# Substitutions in an antibody Fv against a bacterial Ig-like domain

The target is a bacterial Ig-like domain-containing protein from Planctomycetota.

Target sequence: MEFPNLLDPVDDLPPATVITHVQNLGEGKVLVRGSTCDGGTVRKVLVNGQQALALTDNFAQWQVTLTGVPTGTLKLTAHAEDAAGNVEKRPHTLTVPVRR

Starting Fv, with each chain numbered sequentially: VH: DVQLQESGPSLVKPSQTLSLTCSVTGDVKSVYMLSWIRKFPGNRLEYMGYVDFDDFTYYNPSLKSRISITRDTSKNQYYLDLNSVTTEDTATYYCANELLEYWGQGTLVTVSA VL: DIVLTQSPATLSVTPGNSVSLSCRASQSIDKQLHWYQQKSHESPRLLIKFASTLESGIPSRFSGSGSGTDFTLSINSVETEDFGMYFCQQALKLPLTFGGGTKLEIK

The predicted pose of the binder on its target:
């Protein structure tokens, strides 16, 4: 296993995205918030294929409202893509219940 | 569905604070983020900021520290305060929900000496 | 801030004809673009979201296309109720920004 040197450029690493908040808003809407860390420019963040709004620069904080979500079990998959074309290899995935 | 309605004074003097209220009726629980947008003479639209259900706010840097957006959930009301206004703040002010799907009817505010 | 440039500023059309309205972004916004209609003395009405998805209740004669920096709103067979202002809006990042508008008027 190899760890990057603190003095090395970190722009050769893919972005790292985590879901930090999930809120059922009712009527098939689910709010998803998260954070993304990247040494380079983040171009977009996707949650279940839907693009998120950047709340702060470089998608450090973001949110998206999913619509048309049926009741039951919802699998959320979030990932980021940077300007160099790096795509997160291990998207953050979690499963939440969606109740009425 | 949800209805949004702006209210407040139509005339404000320069250097004063412009204060507006957005009242939400109907499906009030469906409003999780309330945005303020204004339309200047000449049809230029400007996004001013929002307050969300956790009381987090965003303010357009163009308004710097002049803007404050707050809410009172017991009244289903949201408030816009814009300090130190000039004639350049003359505009029609709108409130809208999180996806800018539902807009109020707008209220024209004129800033004049 | 992301600048949206709409053209033309004014478009005159005879009802029954088709038109296209242009919106160009200062940087790529992928498909994060919405279109609004605003008639005199009314609030904006959402027509198209995410460049091409028709909002519920909007007539099918409206359609949107584009990705990246160049976007088009098309109206097939313009009806008299379609006259008014049209705005594009980017939804990639804050602050949300709008184009300067295209006025659609009767020829």
């Amino acid at each position: 296993m190899e760890f990057p040197n603190l003095l090395d450029p970190v722009d050769d690493l893919p972005p790292a995205t985590v879901i930090t908040h999930v809120q059922n808003l009712g009527e098939g809407k689910v709010l998803v918030r998260g954070s993304t860390c990247d040494g380079g420019t983040v171009r977009k963040v996707l949650v279940n294929g839907q693009q998120a709004l950047a709340l702060t620069d470089n998608f450090a904080q973001w949110q998206v409202t999913l619509t048309g979500v049926p009741t039951g079990t919802l699998k959320l998959t979030a990932h980021a893509e940077d300007a160099a074309g790096n795509v997160e290899k291990r998207p953050h995935t979690l499963t939440v219940p969606v109740r009425r | 569905d949800v209805q949004l309605q702006e209210s407040g004074p139509s005339l404000v003097k320069p250097s004063q604070t412009l204060s507006l209220t957005c009242s939400v009726t109907g499906d009030v629980k469906s409003v999780y983020m309330l945005s303020w947008i204004r339309k200047f003479p000449g049809n230029r639209l400007e996004y001013m900021g929002y307050v969300d259900f956790d009381d987090f706010t965003y303010y357009n840097p163009s308004l710097k520290s002049r803007i404050s957006i707050t809410r009172d959930t017991s009244k289903n009301q949201y408030y816009l305060d814009l300090n130190s206004v000039t004639t350049e703040d003359t505009a029609t002010y709108y409130c809208a929900n999180e996806l800018l799907e539902y807009w109020g009817q707008g209220t024209l505010v004129t800033v004049s000496a | 801030d992301i600048v949206l440039t709409q053209s033309p500023a004014t478009l005159s059309v005879t009802p029954g004809n088709s038109v296209s309205l242009s919106c160009r972004a200062s940087q790529s916004i992928d498909k994060q673009l919405h279109w609004y209609q605003q008639k005199s003395h009314e609030s904006p009405r959402l027509l198209i979201k995410f460049a091409s998805t028709l909002e519920s209740g909007i007539p099918s004669r409206f359609s949107g296309s584009g990705s990246g920096t160049d976007f088009t709103l098309s109206i097939n067979s313009v009806e008299t109720e379609d006259f008014g202002m049209y705005f594009c809006q980017q939804a990639l990042k804050l602050p949300l920004t709008f184009g300067g508008g295209t006025k659609l008027e009767i020829k």

All structures and binding outcomes described here come from computation, and none has been measured.

## 1. Leucine L:92 to glycine

With leucine L:92 to glycine, the binder is predicted to grip the target far worse. In the starting design, L:Leu92 lies in CDR-L3 of the light chain (L:) and forms a backbone-to-backbone hydrogen bond with target Ala54. The mutant yields no reliable model of the complex, so its contacts cannot be read.

Glycine has the atoms needed for this bond, but it also gives the backbone much more freedom. A side chain here probably helps hold the loop in shape. The starting design remains the template, the best design so far, on which the next mutant is built.

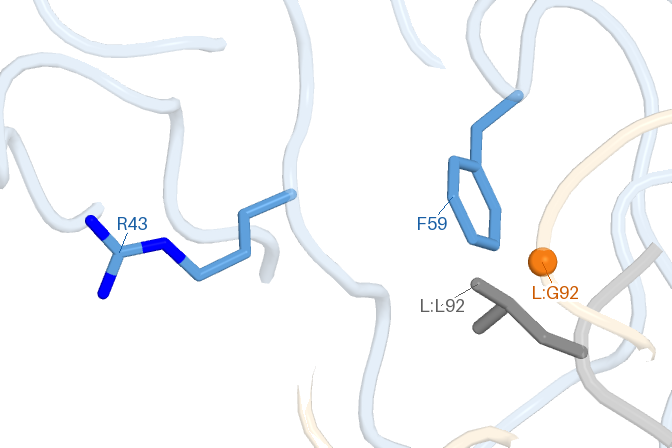
Leucine L:92 to glycine is shown with target Arg43 and Phe59, with the old side chain in gray, the new one in orange and target residues in blue. The close-ups each come from a single predicted structure, whose polar contacts are dashed; a bond that most other predictions lack is treated as absent in the text.

## 2. Phenylalanine H:53 to valine and aspartate L:30 to asparagine

Predicted affinity for the mutant combining phenylalanine H:53 to valine with aspartate L:30 to asparagine stays about the same. H:Phe53, in CDR-H2 of the heavy chain (H:), rests against target Gln23 and Leu31, whereas the smaller valine makes no lasting contact. In CDR-L1, L:Asn30 retains the hydrogen bond and packing with target Gln51 but lacks the charge for the salt bridge to Lys44.

Meanwhile H:Tyr32 gains packing against target Gln23, which may offset some of these losses. The effects of the two substitutions cannot be separated, and neither is kept.

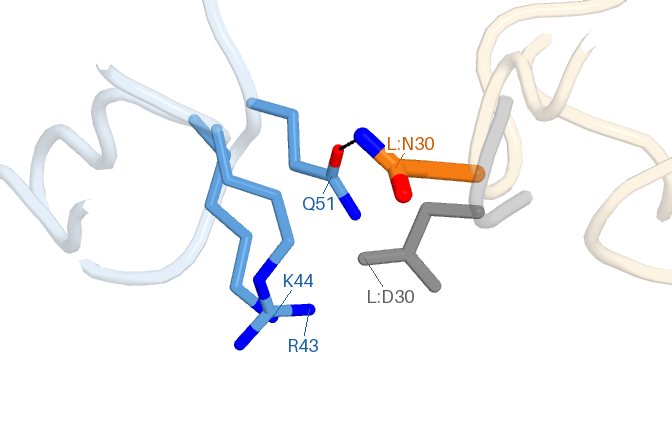
Aspartate L:30 to asparagine is shown with target Arg43, Lys44 and Gln51.

## 3. Tyrosine H:50 to phenylalanine

As I read the prediction, tyrosine H:50 to phenylalanine makes little difference to binding. This CDR-H2 residue only grazes target Leu55, before and after the substitution. The ring stays and the hydroxyl goes, which suggests that the hydroxyl contributes little. The template keeps its tyrosine.

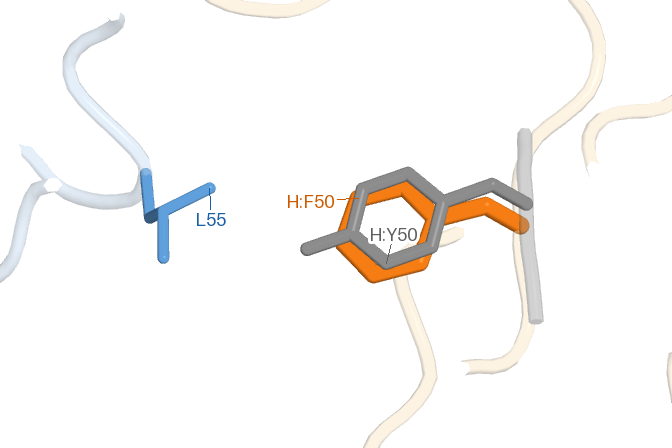
Tyrosine H:50 to phenylalanine is shown with target Leu55.

## 4. Tyrosine H:32 to arginine

With tyrosine H:32 to arginine, the modelled grip on the target is much weaker. H:Tyr32, in CDR-H1, lies against target Leu25 and hydrogen bonds to its backbone. With arginine, the binder cannot be placed with confidence.

Tyrosine offers a flat surface for the leucine and a polar tip for the backbone. Arginine can also donate hydrogen bonds, but a flexible, charged chain is probably a poor replacement for the ring on this nonpolar patch. The substitution is discarded.

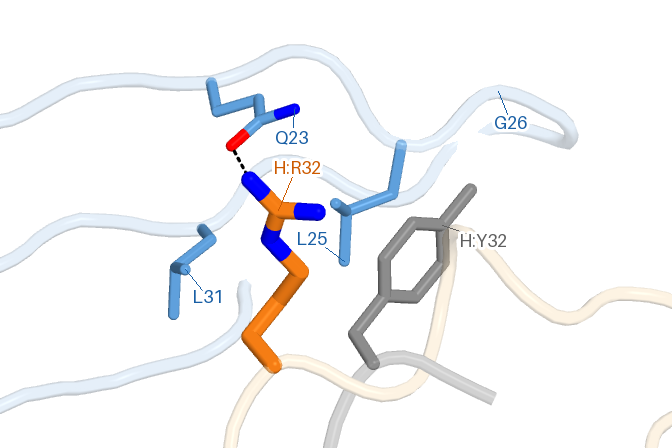
Tyrosine H:32 to arginine is shown with target Gln23, Leu25, Gly26 and Leu31.

## 5. Phenylalanine H:56 to glutamine

Predicted affinity for the phenylalanine H:56 to glutamine mutant goes up. Both side chains at this CDR-H2 position make only marginal contact with target Arg33, so the contacts do not explain the gain. A polar amide may simply suit the edge of the interface, beside a charged residue, better than a hydrophobic ring does. This mutant becomes the template.

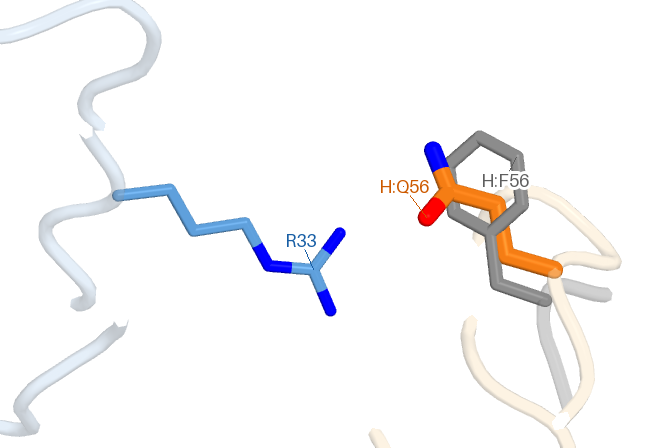
Phenylalanine H:56 to glutamine is shown with target Arg33.

## 6. Glutamate H:98 to tyrosine

I read glutamate H:98 to tyrosine as a large loss for predicted binding. H:Glu98, in CDR-H3, just brushes target Thr65 in the template, and the mutant gives no dependable model of the complex.

So light a contact does not account for so large an effect. The ring may be too bulky for the site, or the carboxylate may matter in a way this model does not reveal. Glutamate stays.

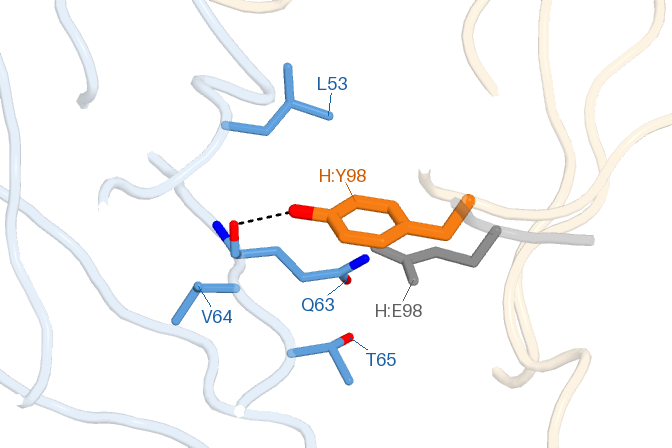
Glutamate H:98 to tyrosine is shown with target Leu53, Gln63, Val64 and Thr65.

## 7. Phenylalanine H:53 to tryptophan and glutamine L:32 to methionine

With phenylalanine H:53 to tryptophan and glutamine L:32 to methionine, the binder is expected to hold the target better. In the current template, H:Phe53 sits against target His21 and Leu31, while the tryptophan packs against His21. In CDR-L1, L:Met32 preserves the glutamine's packing on target Gln51 but gives up its hydrogen bond to the backbone of Ala52.

No new contact explains the improvement. The broader indole may cover the histidine better, or methionine may fit more comfortably against Gln51, but neither substitution can be credited alone. Both enter the template.

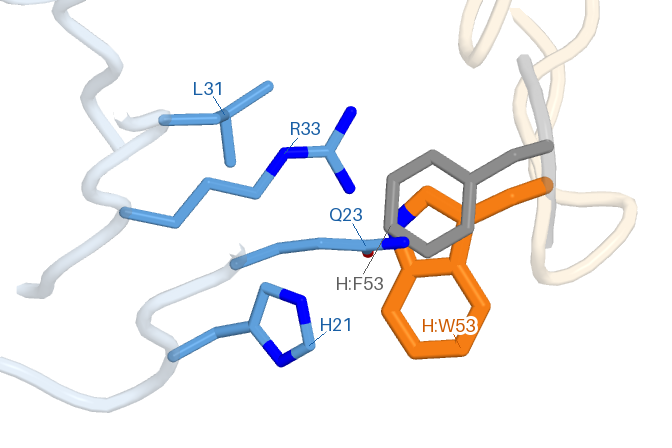
Phenylalanine H:53 to tryptophan is shown with target His21, Gln23, Leu31 and Arg33.

## 8. Glutamate H:98 to glutamine and leucine H:99 to tyrosine

Predicted affinity for the mutant with glutamate H:98 to glutamine and leucine H:99 to tyrosine falls sharply. In this template, H:Glu98 hydrogen bonds to target Gln63 and Thr65, but glutamine holds no stable contact. Next along CDR-H3, H:Leu99 packs against Thr65. Tyrosine extends that packing to Val64 and adds a hydrogen bond to the Thr65 backbone.

Added contacts therefore do not guarantee a better prediction. Both mutants lacking H:Glu98 fare badly, which hints that the carboxylate matters, although H:Tyr99 could also be responsible here. The template is unchanged.

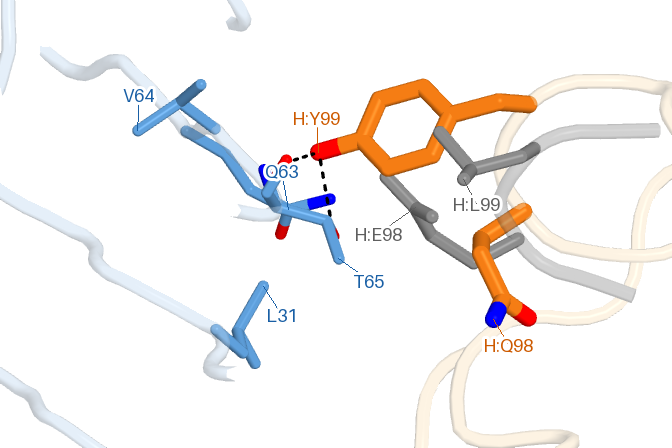
Leucine H:99 to tyrosine and glutamate H:98 to glutamine are shown with target Leu31, Gln63, Val64 and Thr65.

## 9. Lysine H:29 to arginine

To my eye, lysine H:29 to arginine leaves predicted binding essentially where it was. Neither side chain at this CDR-H1 position stays in contact with the target, and the positive charge is conserved. H:Tyr32 picks up a hydrogen bond to target His21, with no evident benefit overall. Lysine is retained.

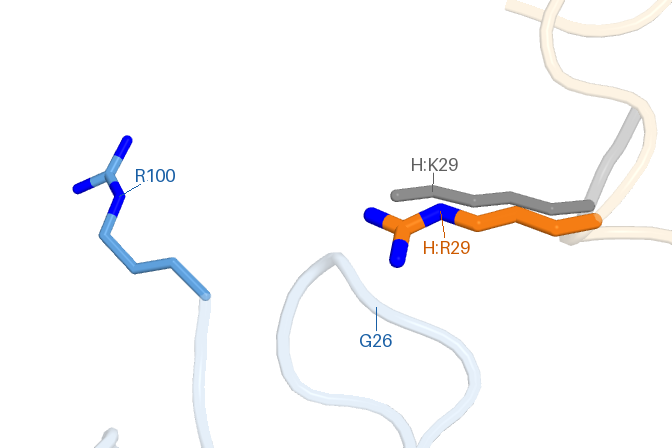
Lysine H:29 to arginine is shown with target Gly26 and Arg100.

## 10. Methionine H:33 to glutamate

With methionine H:33 to glutamate, the predicted hold on the target weakens greatly. H:Met33, in CDR-H1, lightly touches target Arg33 and Gln63. The mutant has no convincing bound arrangement.

A glutamate near an arginine might seem to promise a salt bridge. However, a carboxylate is costly to remove from water unless its partners are well placed, and methionine may fill space that supports the neighboring loops. The template keeps methionine.

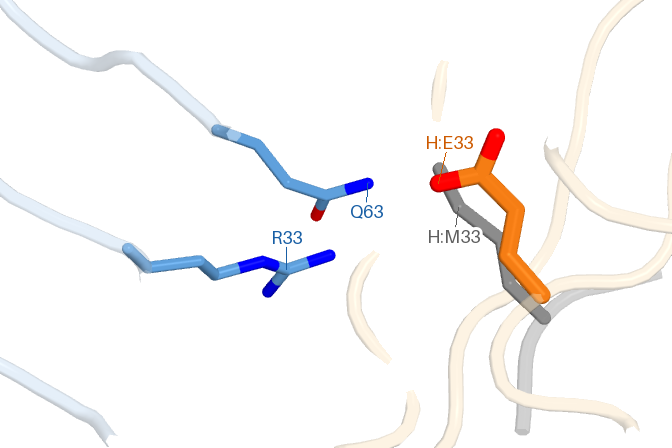
Methionine H:33 to glutamate is shown with target Arg33 and Gln63, with the mutant overlaid on the template's pose.

## 11. Tyrosine H:50 to glutamate

Predicted affinity for the tyrosine H:50 to glutamate mutant drops steeply. The tyrosine makes only glancing contact with target Arg33 and Leu55, yet without it no trustworthy complex emerges.

Phenylalanine is tolerated here in mutant 3, so the position appears to need an aromatic ring, or at least uncharged bulk, perhaps to support the binding surface. The glutamate is not carried forward.

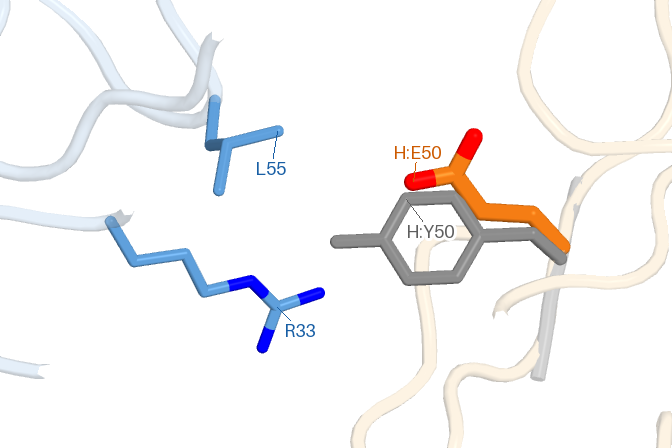
Tyrosine H:50 to glutamate is shown with target Arg33 and Leu55, with the mutant overlaid on the template's pose.

## 12. Leucine H:99 to valine and glutamate H:101 to glycine

The way I see it, leucine H:99 to valine with glutamate H:101 to glycine is a heavy loss for computed binding. The shorter valine no longer packs against target Thr65, and glycine removes the salt bridge between H:Glu101 and target Lys29.

CDR-H3 thus loses both packing and charge pairing, and glycine may also loosen the loop. The share due to each substitution is unknown, and both are dropped.

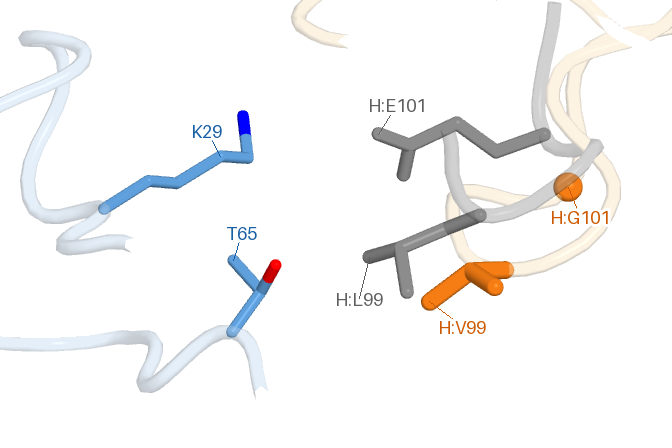
Leucine H:99 to valine and glutamate H:101 to glycine are shown with target Lys29 and Thr65.

## 13. Leucine L:92 to valine

With leucine L:92 to valine, the binder is predicted to grip about as well as the template. The backbone hydrogen bond to target Ala54 persists. Set beside the glycine in mutant 1, this suggests that a smaller branched side chain is enough to keep the backbone in position. With nothing gained, leucine stays.

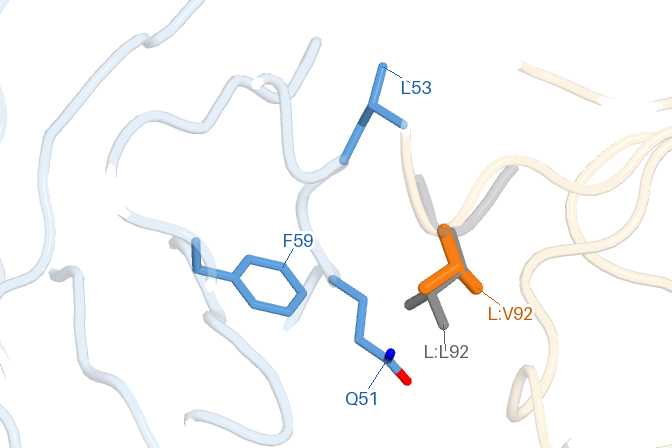
Leucine L:92 to valine is shown with target Gln51, Leu53 and Phe59.

## 14. Aspartate L:30 to glutamine

Predicted affinity for the aspartate L:30 to glutamine mutant is far lower. In this template, L:Asp30 hydrogen bonds to target Gln51 and packs against it. Glutamine keeps that bond and reaches the backbone of target Arg43, but the packing is lost.

Asparagine is also neutral, yet it preserves the packing and is tolerated as part of mutant 2. The extra length of glutamine is therefore a likelier cause than the missing charge. Aspartate remains.

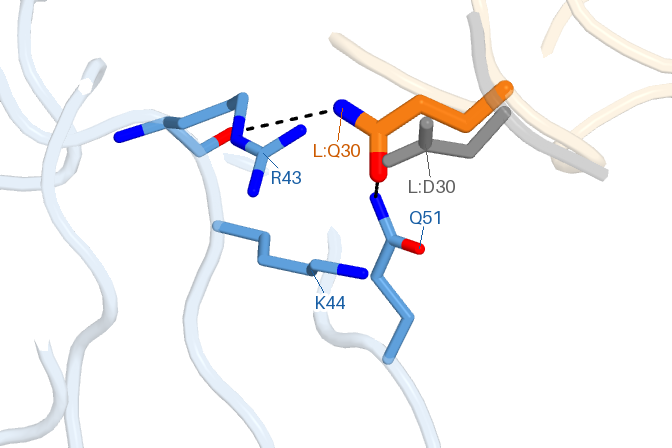
Aspartate L:30 to glutamine is shown with target Arg43, Lys44 and Gln51.

## 15. Serine H:30 to leucine

I take serine H:30 to leucine to be a gain for predicted binding. The small serine in CDR-H1 scarcely reaches target Leu25, whereas leucine packs against target Glu27, presumably along the nonpolar part of that residue.

The neighbors also engage more closely. H:Lys29 now lies against target Leu25, and H:Tyr32 both packs on and hydrogen bonds to target His21. The larger side chain may help seat the whole loop. This mutant becomes the template.

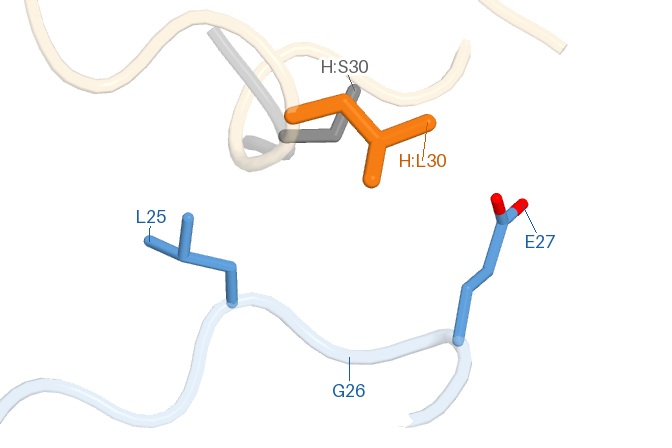
Serine H:30 to leucine is shown with target Leu25, Gly26 and Glu27.

## The resulting design

The best design is mutant 15, which carries H:Leu30, H:Trp53, H:Gln56 and L:Met32. It is predicted to bind far better than the starting Fv, and its interface is modelled with confidence.

Final sequence: VH: DVQLQESGPSLVKPSQTLSLTCSVTGDVKLVYMLSWIRKFPGNRLEYMGYVDWDDQTYYNPSLKSRISITRDTSKNQYYLDLNSVTTEDTATYYCANELLEYWGQGTLVTVSA VL: DIVLTQSPATLSVTPGNSVSLSCRASQSIDKMLHWYQQKSHESPRLLIKFASTLESGIPSRFSGSGSGTDFTLSINSVETEDFGMYFCQQALKLPLTFGGGTKLEIK

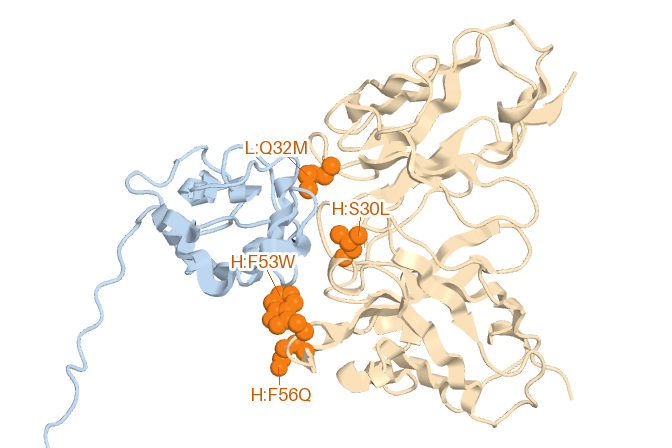
The whole final complex is shown with the target in pale blue, the binder in pale orange and the side chains that differ from the start as orange spheres.

## What this target wants from a binder

On the target surface formed by His21, Gln23, Leu25, Glu27 and Leu31, the predictions favor aromatic and aliphatic side chains. H:Tyr32 supplies packing and hydrogen bonds, H:Leu30 covers Glu27, and H:Trp53 lies against His21, Leu31 and Arg33. The tryptophan's benefit is seen only together with L:Met32.

The favored designs also retain H:Asp52 and H:Glu101, which pair with target Arg33 and Lys29, along with H:Glu98 and H:Leu99 beside target Leu31 and Thr65. Of these, only H:Glu98 is tested alone. At the margin, glutamine is preferred to phenylalanine at H:56.

Along the target loop from Gln50 to Leu55, the models favor a short polar residue at L:30 and accommodate methionine at L:32, both against Gln51. L:Leu92 and L:Leu94 bond to Ala54 through their backbones, and either leucine or valine serves at L:92.

The predictions argue against glycine at L:92, glutamine at L:30, arginine at H:32, tyrosine at H:98 and trimming H:99 and H:101 together. They also disfavor glutamate in place of H:Met33 or H:Tyr50, even with target Arg33 nearby. A residue that hardly touches this target can still be important to the modelled complex.